Target: SmpA / OmlA family protein from Cesiribacter andamanensis.

Target sequence: MSMRLLPILMLLLTGCSAEQDIQAWGRQYRQQQDYQSLKQVVARFPAGADTAYLSRLLGDPINMGFDYHYLVDSTGPDGCPVGAVFHISPEGTIDHWWLDQICE

Starting nanobody, numbered sequentially along the chain: QVQLVESGGGLVQPGGRLRLSCAASGFTGPILTMQWYRQSPGTERELVAAIESSTDSTDYGDSVKGRFTISRDNAKTTVYLEMNSLKPEDTATYYCSASQRNRYYWGRGTQVTVSS

Backbone model:
Amino acid sequence: MSMRLLPILMLLLTGCSAEQDIQAWGRQYRQQQDYQSLKQVVARFPAGADTAYLSRLLGDPINMGFDYHYLVDSTGPDGCPVGAVFHISPEGTIDHWWLDQICE
Amino acid sequence: QVQLVESGGGLVQPGGRLRLSCAASGFTGPILTMQWYRQSPGTERELVAAIESSTDSTDYGDSVKGRFTISRDNAKTTVYLEMNSLKPEDTATYYCSASQRNRYYWGRGTQVTVSS
């Protein structure tokens, strides 16, 4: 084990781990649609990403025009479905996103 | 009480046109986005058109782009869908929707049937 290799490896793993973590959480969401994976994706979502990146990460959305919704199998305190909202700018980039209950 | 009431549906021949209206009432705050969706039996609802109040930006489903136009009346909370060059595959129940602070409201729908 080399001291020089460890610091470089940790920096690379930290950068790769952040990107690898979001991809792993995205895969879990596509398979399970669970709250934990969606929460982790939302927390790590990169600024400047477009709708193509989002769809590859989380799958087909509920398309609300200027918002893409991704739901989980839980409800919020008002009995509404819980999900993530990704707002789409006129340029096609995701400019705001959050995880909350979504009431209809 | 909040209501969205669609009107203007009907039976029309291929190549024809219709104008749908959606009147919104009972809202106590600003409506952020209004949309038209459609659904045929056995399918999921699909986005047809949307208009965002803050930007007046519009968005359209690929199958209707260039044929349908969404617009609104700023003096009233009414949204319109002008449907031109109608095809049998446009046959569906058309629903109006309005969004407000992560809350979405839906109308009861109006039927559009395109058939000879």

Every structure and binding effect described here is predicted by computation rather than measured.

## Trial 1: Glu52Arg

The binder's Glu52, in CDR2, lies against target Phe66 and hydrogen-bonds to target His87. With Glu52Arg the design ranks about the same, so the starting sequence stays. Arginine keeps the Phe66 contact, reaches target Ser89 and Pro90, and bonds to the backbone of Ile88 and Ser89. These gains may be offset by losses, including the His87 bond and a backbone bond from binder Asn102 to target Cys103.

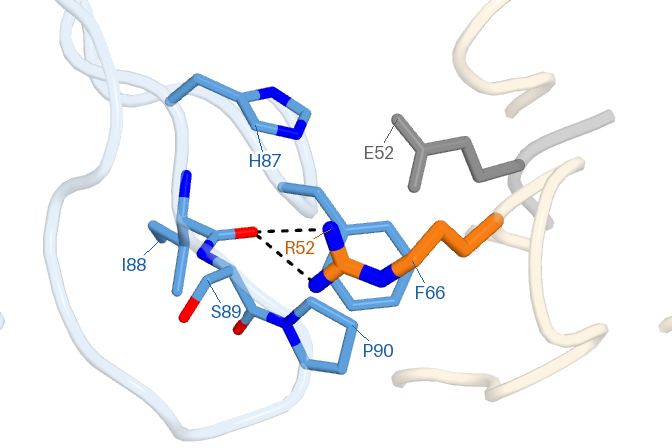
Glu52Arg, with the old side chain in gray, the new one in orange, and target Phe66, His87, Ile88, Ser89 and Pro90 in blue. Throughout, dashed lines are the polar contacts of just the one model drawn; the text follows the consensus of the predictions, so the two can differ.

## Trial 2: Ser97Asp + Tyr104Asp

In CDR3, Ser97 has no steady target contact, while Tyr104 rests on target Met64, His69 and Ile102, hydrogen-bonds to Asp67 and His69, and pairs its backbone with that of Cys103. The variant underperforms in silico and is dropped. No reliable binding pose emerges. Losing a large aromatic side chain and adding negative charge near target Asp67 could both hurt.

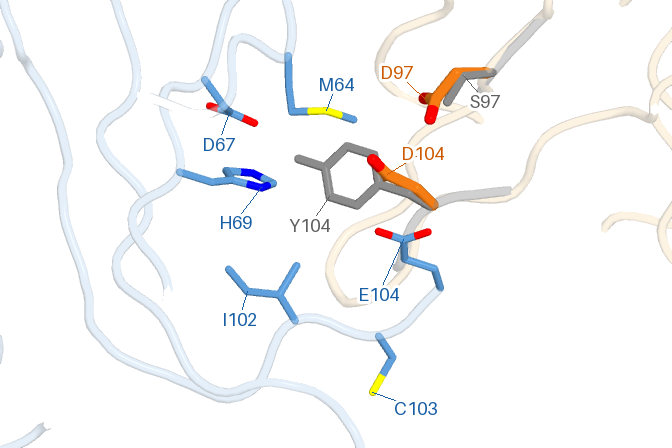
Ser97Asp + Tyr104Asp laid onto the earlier pose, near target Met64, Asp67, His69 and Ile102.

## Trial 3: Ser57Arg

Ser57, in CDR2, sits against target Phe66. Ser57Arg ranks higher and becomes the best design so far. Arginine retains that contact, extends to target Pro90, and hydrogen-bonds to the backbone of Ile88 and Ser89. Binder Gln35 also gains a bond to the backbone of target Met64, and binder Asp59 meets Phe66. The likely benefit is that arginine donates hydrogen bonds to backbone carbonyls and, from this position, does so while Glu52 still holds target His87.

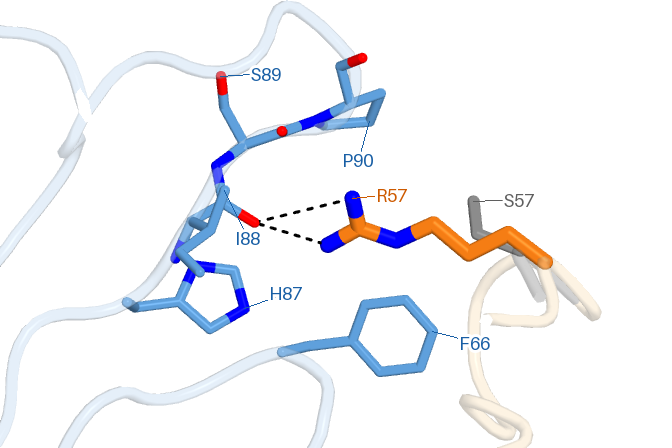
Ser57Arg beside target Phe66, Ile88, Ser89 and Pro90.

## Trial 4: Thr55Tyr

Thr55, in CDR2, makes no lasting contact with the target. Thr55Tyr ranks lower than the best design so far and is not kept. The new ring lies on target Pro90, usually a comfortable pairing, so the contacts do not explain the decline.

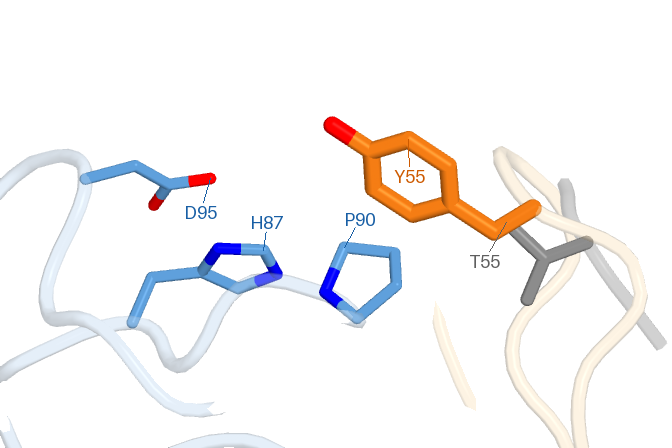
Thr55Tyr with target His87, Pro90 and Asp95.

## Trial 5: Ala50Met + Tyr104Asp

Ala50, in CDR2, touches target Phe66, and binder Tyr104 spans target Met64, His69 and Ile102, with bonds to Asp67, His69 and Cys103. The pair underperforms by a wide margin in silico and is discarded. The binder cannot be placed with confidence. Tyr104Asp is common to this trial and trial 2, which casts suspicion on it, though methionine may also crowd Phe66.

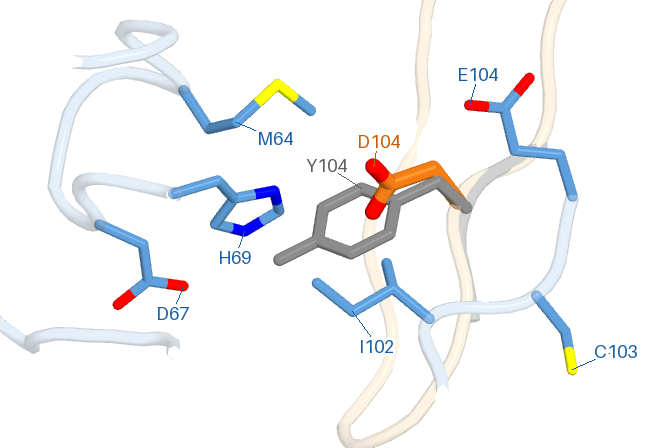
Tyr104Asp superimposed on the earlier pose, with target Met64, Asp67, His69 and Ile102.

## Trial 6: Arg103Lys

Arg103, in CDR3, leans on target Cys103. Arg103Lys leaves the ranking essentially unchanged, and arginine stays. Lysine keeps the positive charge but only grazes Cys103, suggesting that this packing contributes little.

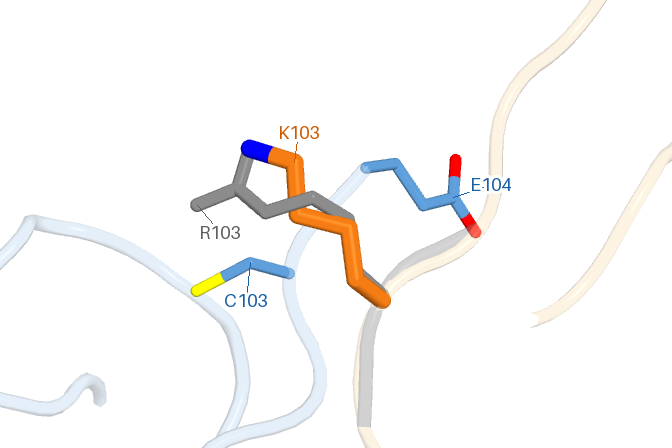
Arg103Lys next to target Cys103 and Glu104.

## Trial 7: Arg103Pro + Tyr104Arg

Binder Arg103 contacts target Cys103, and its neighbour Tyr104 covers target Met64, His69 and Ile102 while bonding to Asp67 and His69. This variant ranks lower and is set aside. Pro103 only brushes target Cys103 and Glu104. Arg104 keeps Met64 and the backbone bond to Cys103 but loses tyrosine's other partners, and binder Gln35, Tyr37 and Asn102 lose hydrogen bonds too. Arginine probably fits this patch less well than an aromatic ring, although proline may also distort the loop.

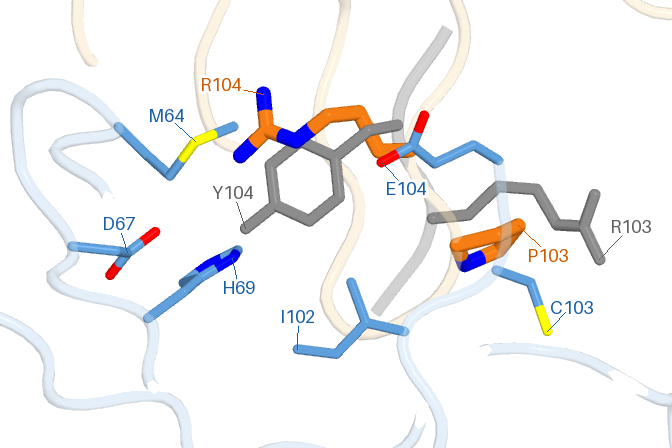
Arg103Pro + Tyr104Arg with target Met64, Asp67, His69, Ile102 and Cys103.

## Trial 8: Ile51Asn + Ser97His

Binder Ile51 and Ser97 make only glancing contact with target Phe66 and Met64, respectively. The variant ranks about level with the best design so far and is not adopted. Asn51 remains peripheral. His97 settles against Met64, but binder Tyr37 and Tyr104 lose their packing there, so histidine seems to displace existing contacts with little net gain.

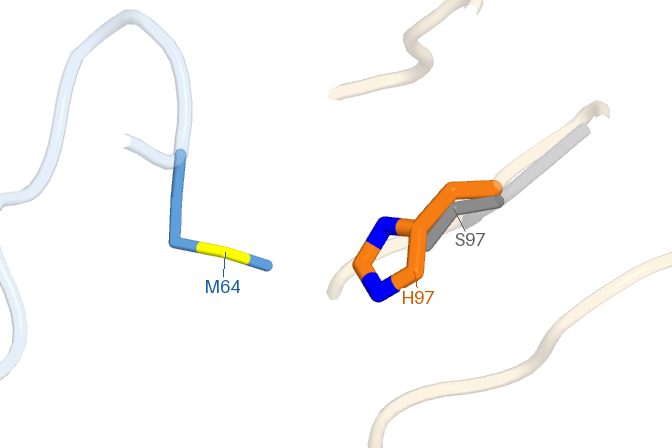
Ser97His beside target Met64.

## Trial 9: Thr33Asn + Arg57Tyr

Thr33, in CDR1, rests on target Phe66, while binder Arg57 lies along target Phe66 and Pro90 and bonds to the backbone of Ile88 and Ser89. Together the replacements underperform in silico, and neither is kept. Asn33 scarcely reaches target Phe66 and Asp67. Tyr57 preserves the packing without the backbone bonds, and binder Gln35 loses its bond to target Met64. Either replacement could be responsible on this evidence.

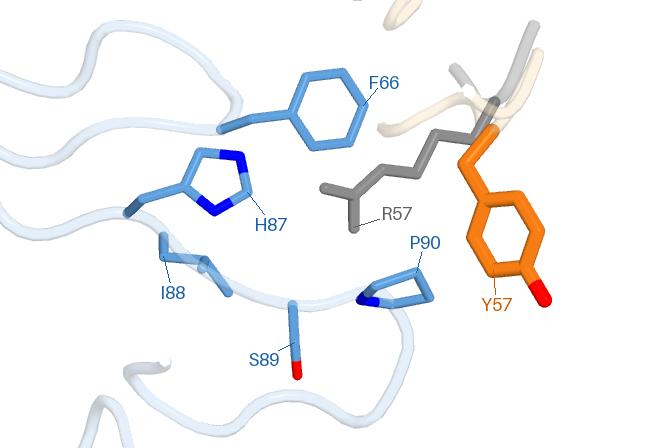
Arg57Tyr with target Phe66, Ile88, Ser89 and Pro90.

## Trial 10: Arg57Tyr

Arg57Tyr now comes alone, replacing the side chain that touches target Phe66 and Pro90 and bonds to Ile88 and Ser89. It ranks lower, so arginine remains. Tyrosine again keeps the packing, while the backbone bonds and the bond from binder Gln35 disappear. This replacement is therefore enough to cause a decline, which suggests that arginine's hydrogen bonds matter beyond its bulk.

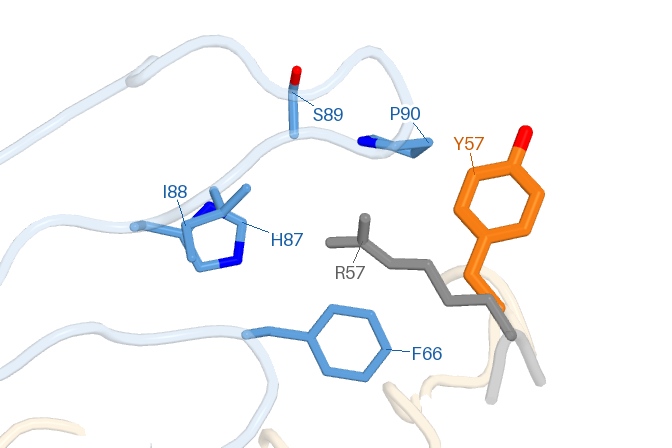
Arg57Tyr near target Phe66 and the stretch from His87 to Pro90.

## Trial 11: Ala50Ser + Glu52Met

Binder Ala50 and Glu52 both contact target Phe66, and Glu52 also bonds to target His87. The variant ranks far lower and is dropped. With no trustworthy pose, its contacts are unknown. Methionine cannot reproduce the carboxylate's bond to histidine, and serine puts a polar group beside a nonpolar ring, so both may contribute.

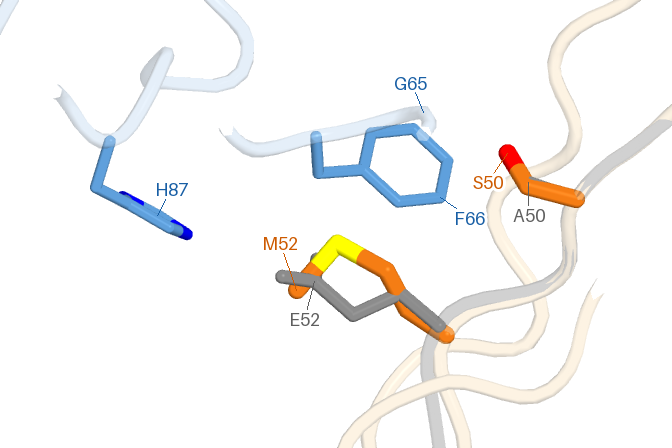
Ala50Ser + Glu52Met laid onto the earlier pose, with target Gly65, Phe66 and His87.

## Trial 12: Leu32Ile + Arg57Ser

Leu32, in CDR1, has no steady partner, whereas binder Arg57 engages target Phe66, Pro90 and the backbone of Ile88 and Ser89. The pair heavily underperforms in silico and is discarded. No dependable pose is found. Returning to serine presumably gives up the gain of trial 3. The starting design has a defined pose with that same serine, however, so Leu32Ile probably adds to the damage, perhaps by reshaping CDR1.

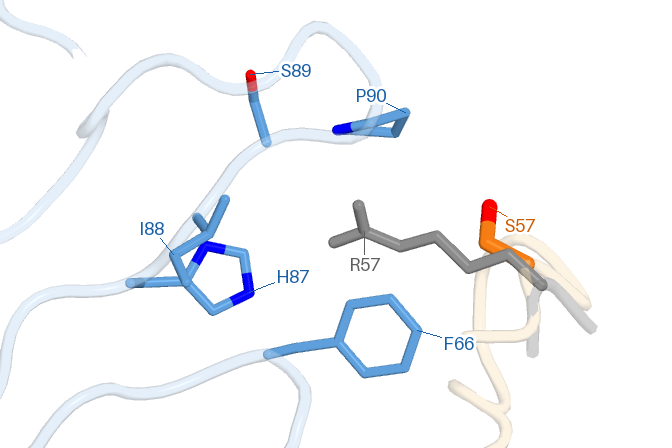
Arg57Ser with target Phe66, Ile88, Ser89 and Pro90.

## Trial 13: Arg57Pro + Asp59Leu

Binder Arg57 and Asp59 both touch target Phe66, with the arginine also reaching Pro90 and the backbone of Ile88 and Ser89. The result ranks lower and is not carried forward. Pro57 still meets Phe66 and Pro90, and Leu59 lies on target Gly65 and Phe66. Arginine's bonds vanish, along with bonds from binder Gln35, Tyr37 and Asn102. Nonpolar contact again seems a poor substitute for these polar links, although the two replacements cannot be separated.

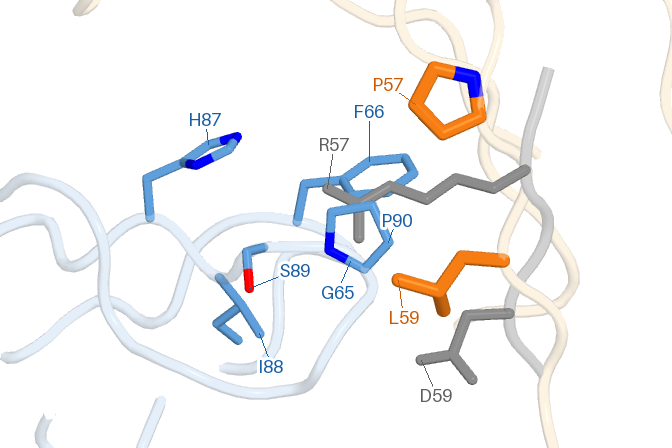
Arg57Pro + Asp59Leu beside target Gly65, Phe66, Ile88, Ser89 and Pro90.

## Trial 14: Thr58Val + Arg103His

Thr58, in CDR2, just skims target Phe66, and binder Arg103 rests on target Cys103. This combination outperforms the best design so far in silico, and both replacements are carried forward with Ser57Arg. Val58 stays at the margin, while His103 contacts both Cys103 and Glu104 of the target. The broader contact with the target's C-terminus may help, as may valine's preference for strands, but neither replacement is tested alone.

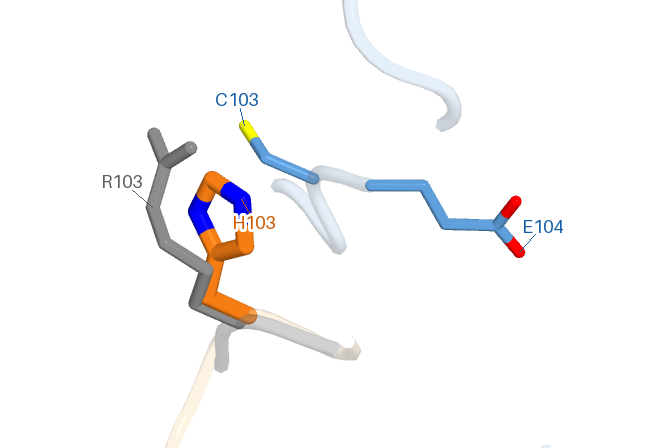
Arg103His next to target Cys103 and Glu104.

## Trial 15: Asn102Val + Tyr104Phe

Binder Asn102 now hydrogen-bonds to target Trp98 and Asp100, and binder Tyr104 bonds to target His69 while lying on Met64, His69 and Ile102. The variant ranks lower and is dropped. Val102 touches Asp100, Phe104 keeps the ring's packing, and both retain backbone bonds to target Cys103. The side-chain hydrogen bonds are gone, and binder His103 leaves target Glu104. Since the shapes change little, the missing polar groups are the likely cause.

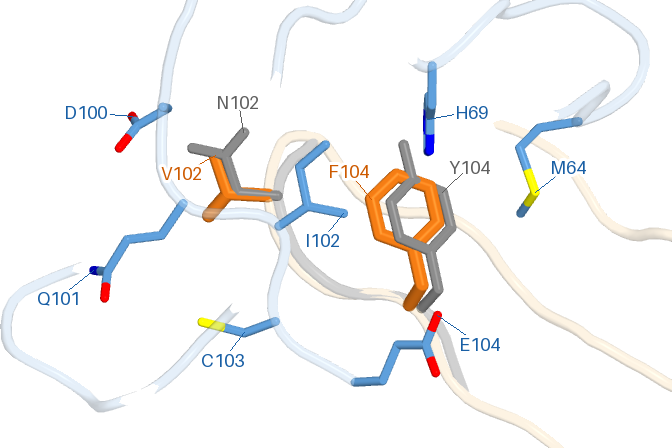
Asn102Val + Tyr104Phe with target Met64, His69, Asp100, Ile102 and Cys103.

## Trial 16: Gln100Gly

Gln100, in CDR3, has no consistent target contact. Gln100Gly makes no clear difference to the ranking and is not kept. Glycine lightly touches target Trp98, and the pose shifts. Binder Thr33 trades target Phe66 for a bond to Asp67, and binder Arg45 and Leu47 meet target Ile62 and Met64, respectively. Binder Tyr37 and Arg57 lose their bonds to the backbone of target Asn63 and Ser89, so gains and losses appear to cancel.

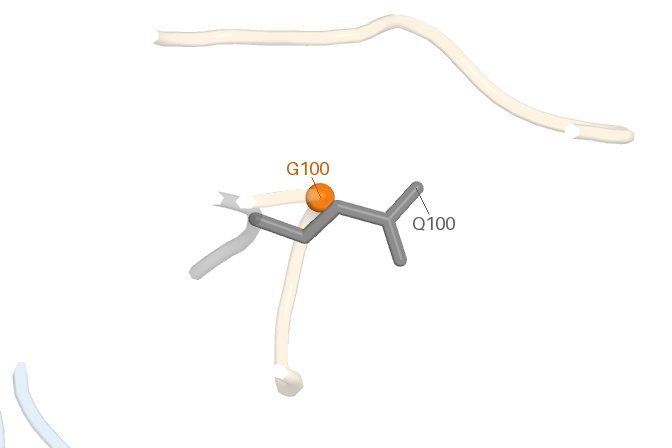
Gln100Gly with the old binder laid onto the new pose and no target residue close enough to draw.

## Trial 17: Glu52Asp

Glu52Asp shortens the binder side chain that lies on target Phe66 and bonds to His87. The design underperforms in silico, and glutamate stays. Aspartate still touches Phe66 but no longer bonds to His87. Because the charge is unchanged, reach is probably what matters.

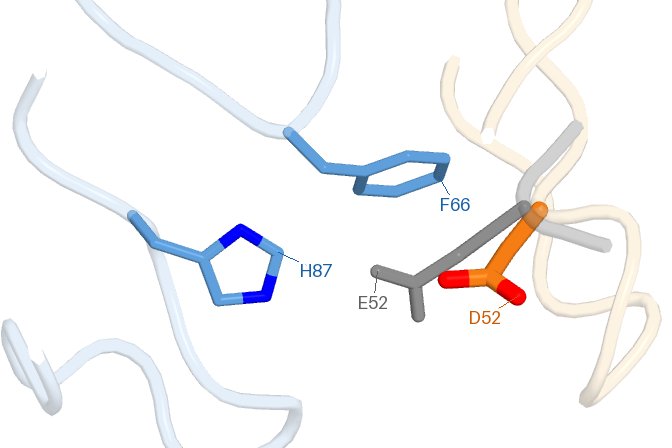
Glu52Asp beside target Phe66 and His87.

## Trial 18: Glu52Pro + Asn102Arg

Binder Glu52 engages target Phe66 and His87, while binder Asn102 bonds to target Trp98, Asp100 and the backbone of Cys103. Replacing both ranks far lower, and the variant is discarded. Its pose is too uncertain to interpret. Proline cannot supply the His87 bond and may strain CDR2, and arginine may be too long for asparagine's site, so two parts of the interface could suffer at once.

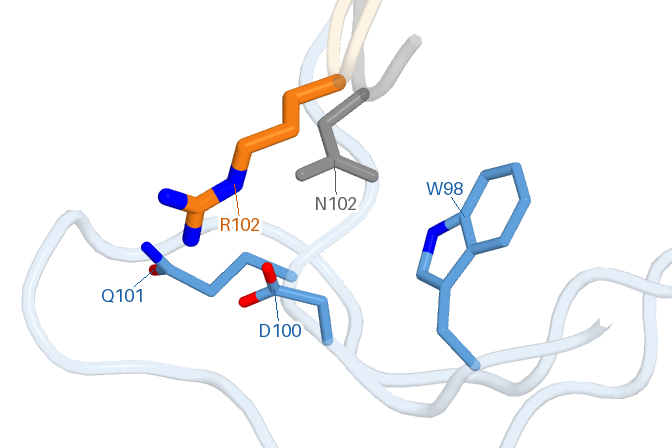
Asn102Arg superimposed on the earlier pose, with target Trp98, Asp100 and Gln101.

## Trial 19: Thr33Val + Thr55Tyr

Binder Thr33 sits against target Phe66, and binder Thr55 has no steady contact. The pair ranks higher and becomes the best design so far. Val33 keeps the Phe66 contact, Tyr55 lies on target Pro90, and the pose shifts. Binder Gln35 and Leu47 gain packing against target Met64, and Gln35 bonds to target Asp67. Binder Tyr37 loses its bond to target Asn63, while target Trp98 loses its contact with binder Arg101 and its bond to Asn102.

Valine replaces threonine's hydroxyl with a methyl group, which plausibly suits the Phe66 ring. Thr55Tyr alone ranks lower in trial 4, on an earlier background, so either valine outweighs its cost or tyrosine becomes useful in the new setting.

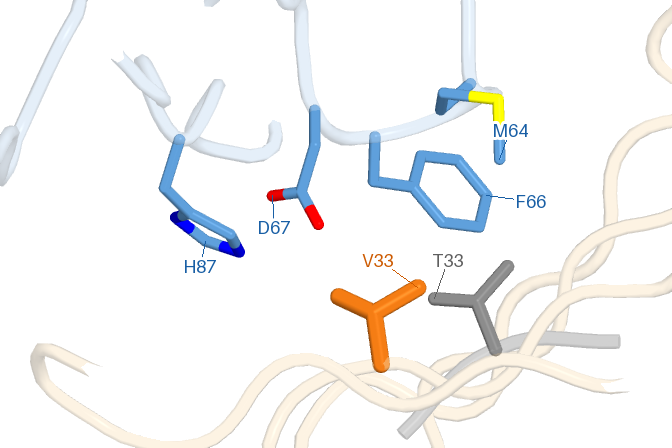
Thr33Val with target Met64, Phe66, Asp67 and His87.

## The final design

The overall best comes from trial 19 and carries Thr33Val + Thr55Tyr + Ser57Arg + Thr58Val + Arg103His. It ranks far higher than the start, and its interface is predicted with moderate confidence.

Final sequence: QVQLVESGGGLVQPGGRLRLSCAASGFTGPILVMQWYRQSPGTERELVAAIESSYDRVDYGDSVKGRFTISRDNAKTTVYLEMNSLKPEDTATYYCSASQRNHYYWGRGTQVTVSS

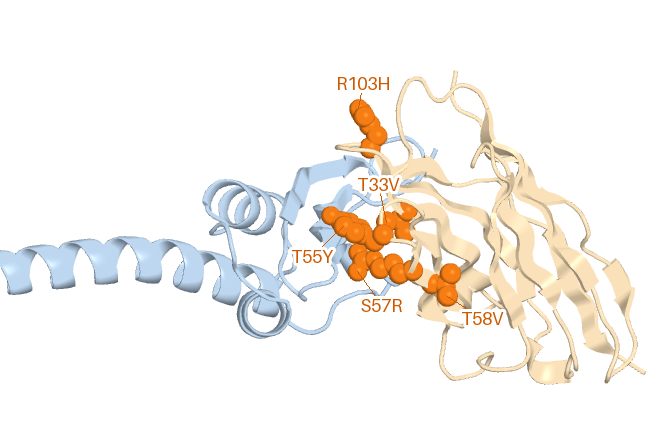
The whole final complex, with the target in pale blue, the binder in pale orange, and side chains that differ from the start as orange spheres.

## What this target wants from a binder

The predictions favor a binder that surrounds target Phe66, here with Val33, Ala50, Glu52, Arg57 and Asp59. Position 52 appears to need glutamate's length to bond to target His87. Position 57 does best with arginine, which joins Tyr55 on target Pro90 and bonds to the backbone of Ile88. Small nonpolar side chains seem to suit positions 33 and 50, though both are changed only in pairs.

Binder Gln35, Tyr37 and Leu47 cover target Met64, with polar support from binder Gln35 and Ser99 to target Asp67 and from binder Arg45 to target His69. In CDR3, paired replacements point to keeping the small polar Asn102 and the aromatic Tyr104. In the final model, Asn102 rests on target Trp98, Tyr104 on target His69 and Ile102, and framework Trp106 on target Ile102 and Cys103. Binder position 103 is more permissive, accepting arginine, lysine or histidine.

The predictions disfavor shortening Glu52, giving up Arg57's hydrogen bonds for packing alone, and variants with a charged residue at binder position 104. They generally favor adding contacts while preserving the bonds to target His87 and the backbone beside it.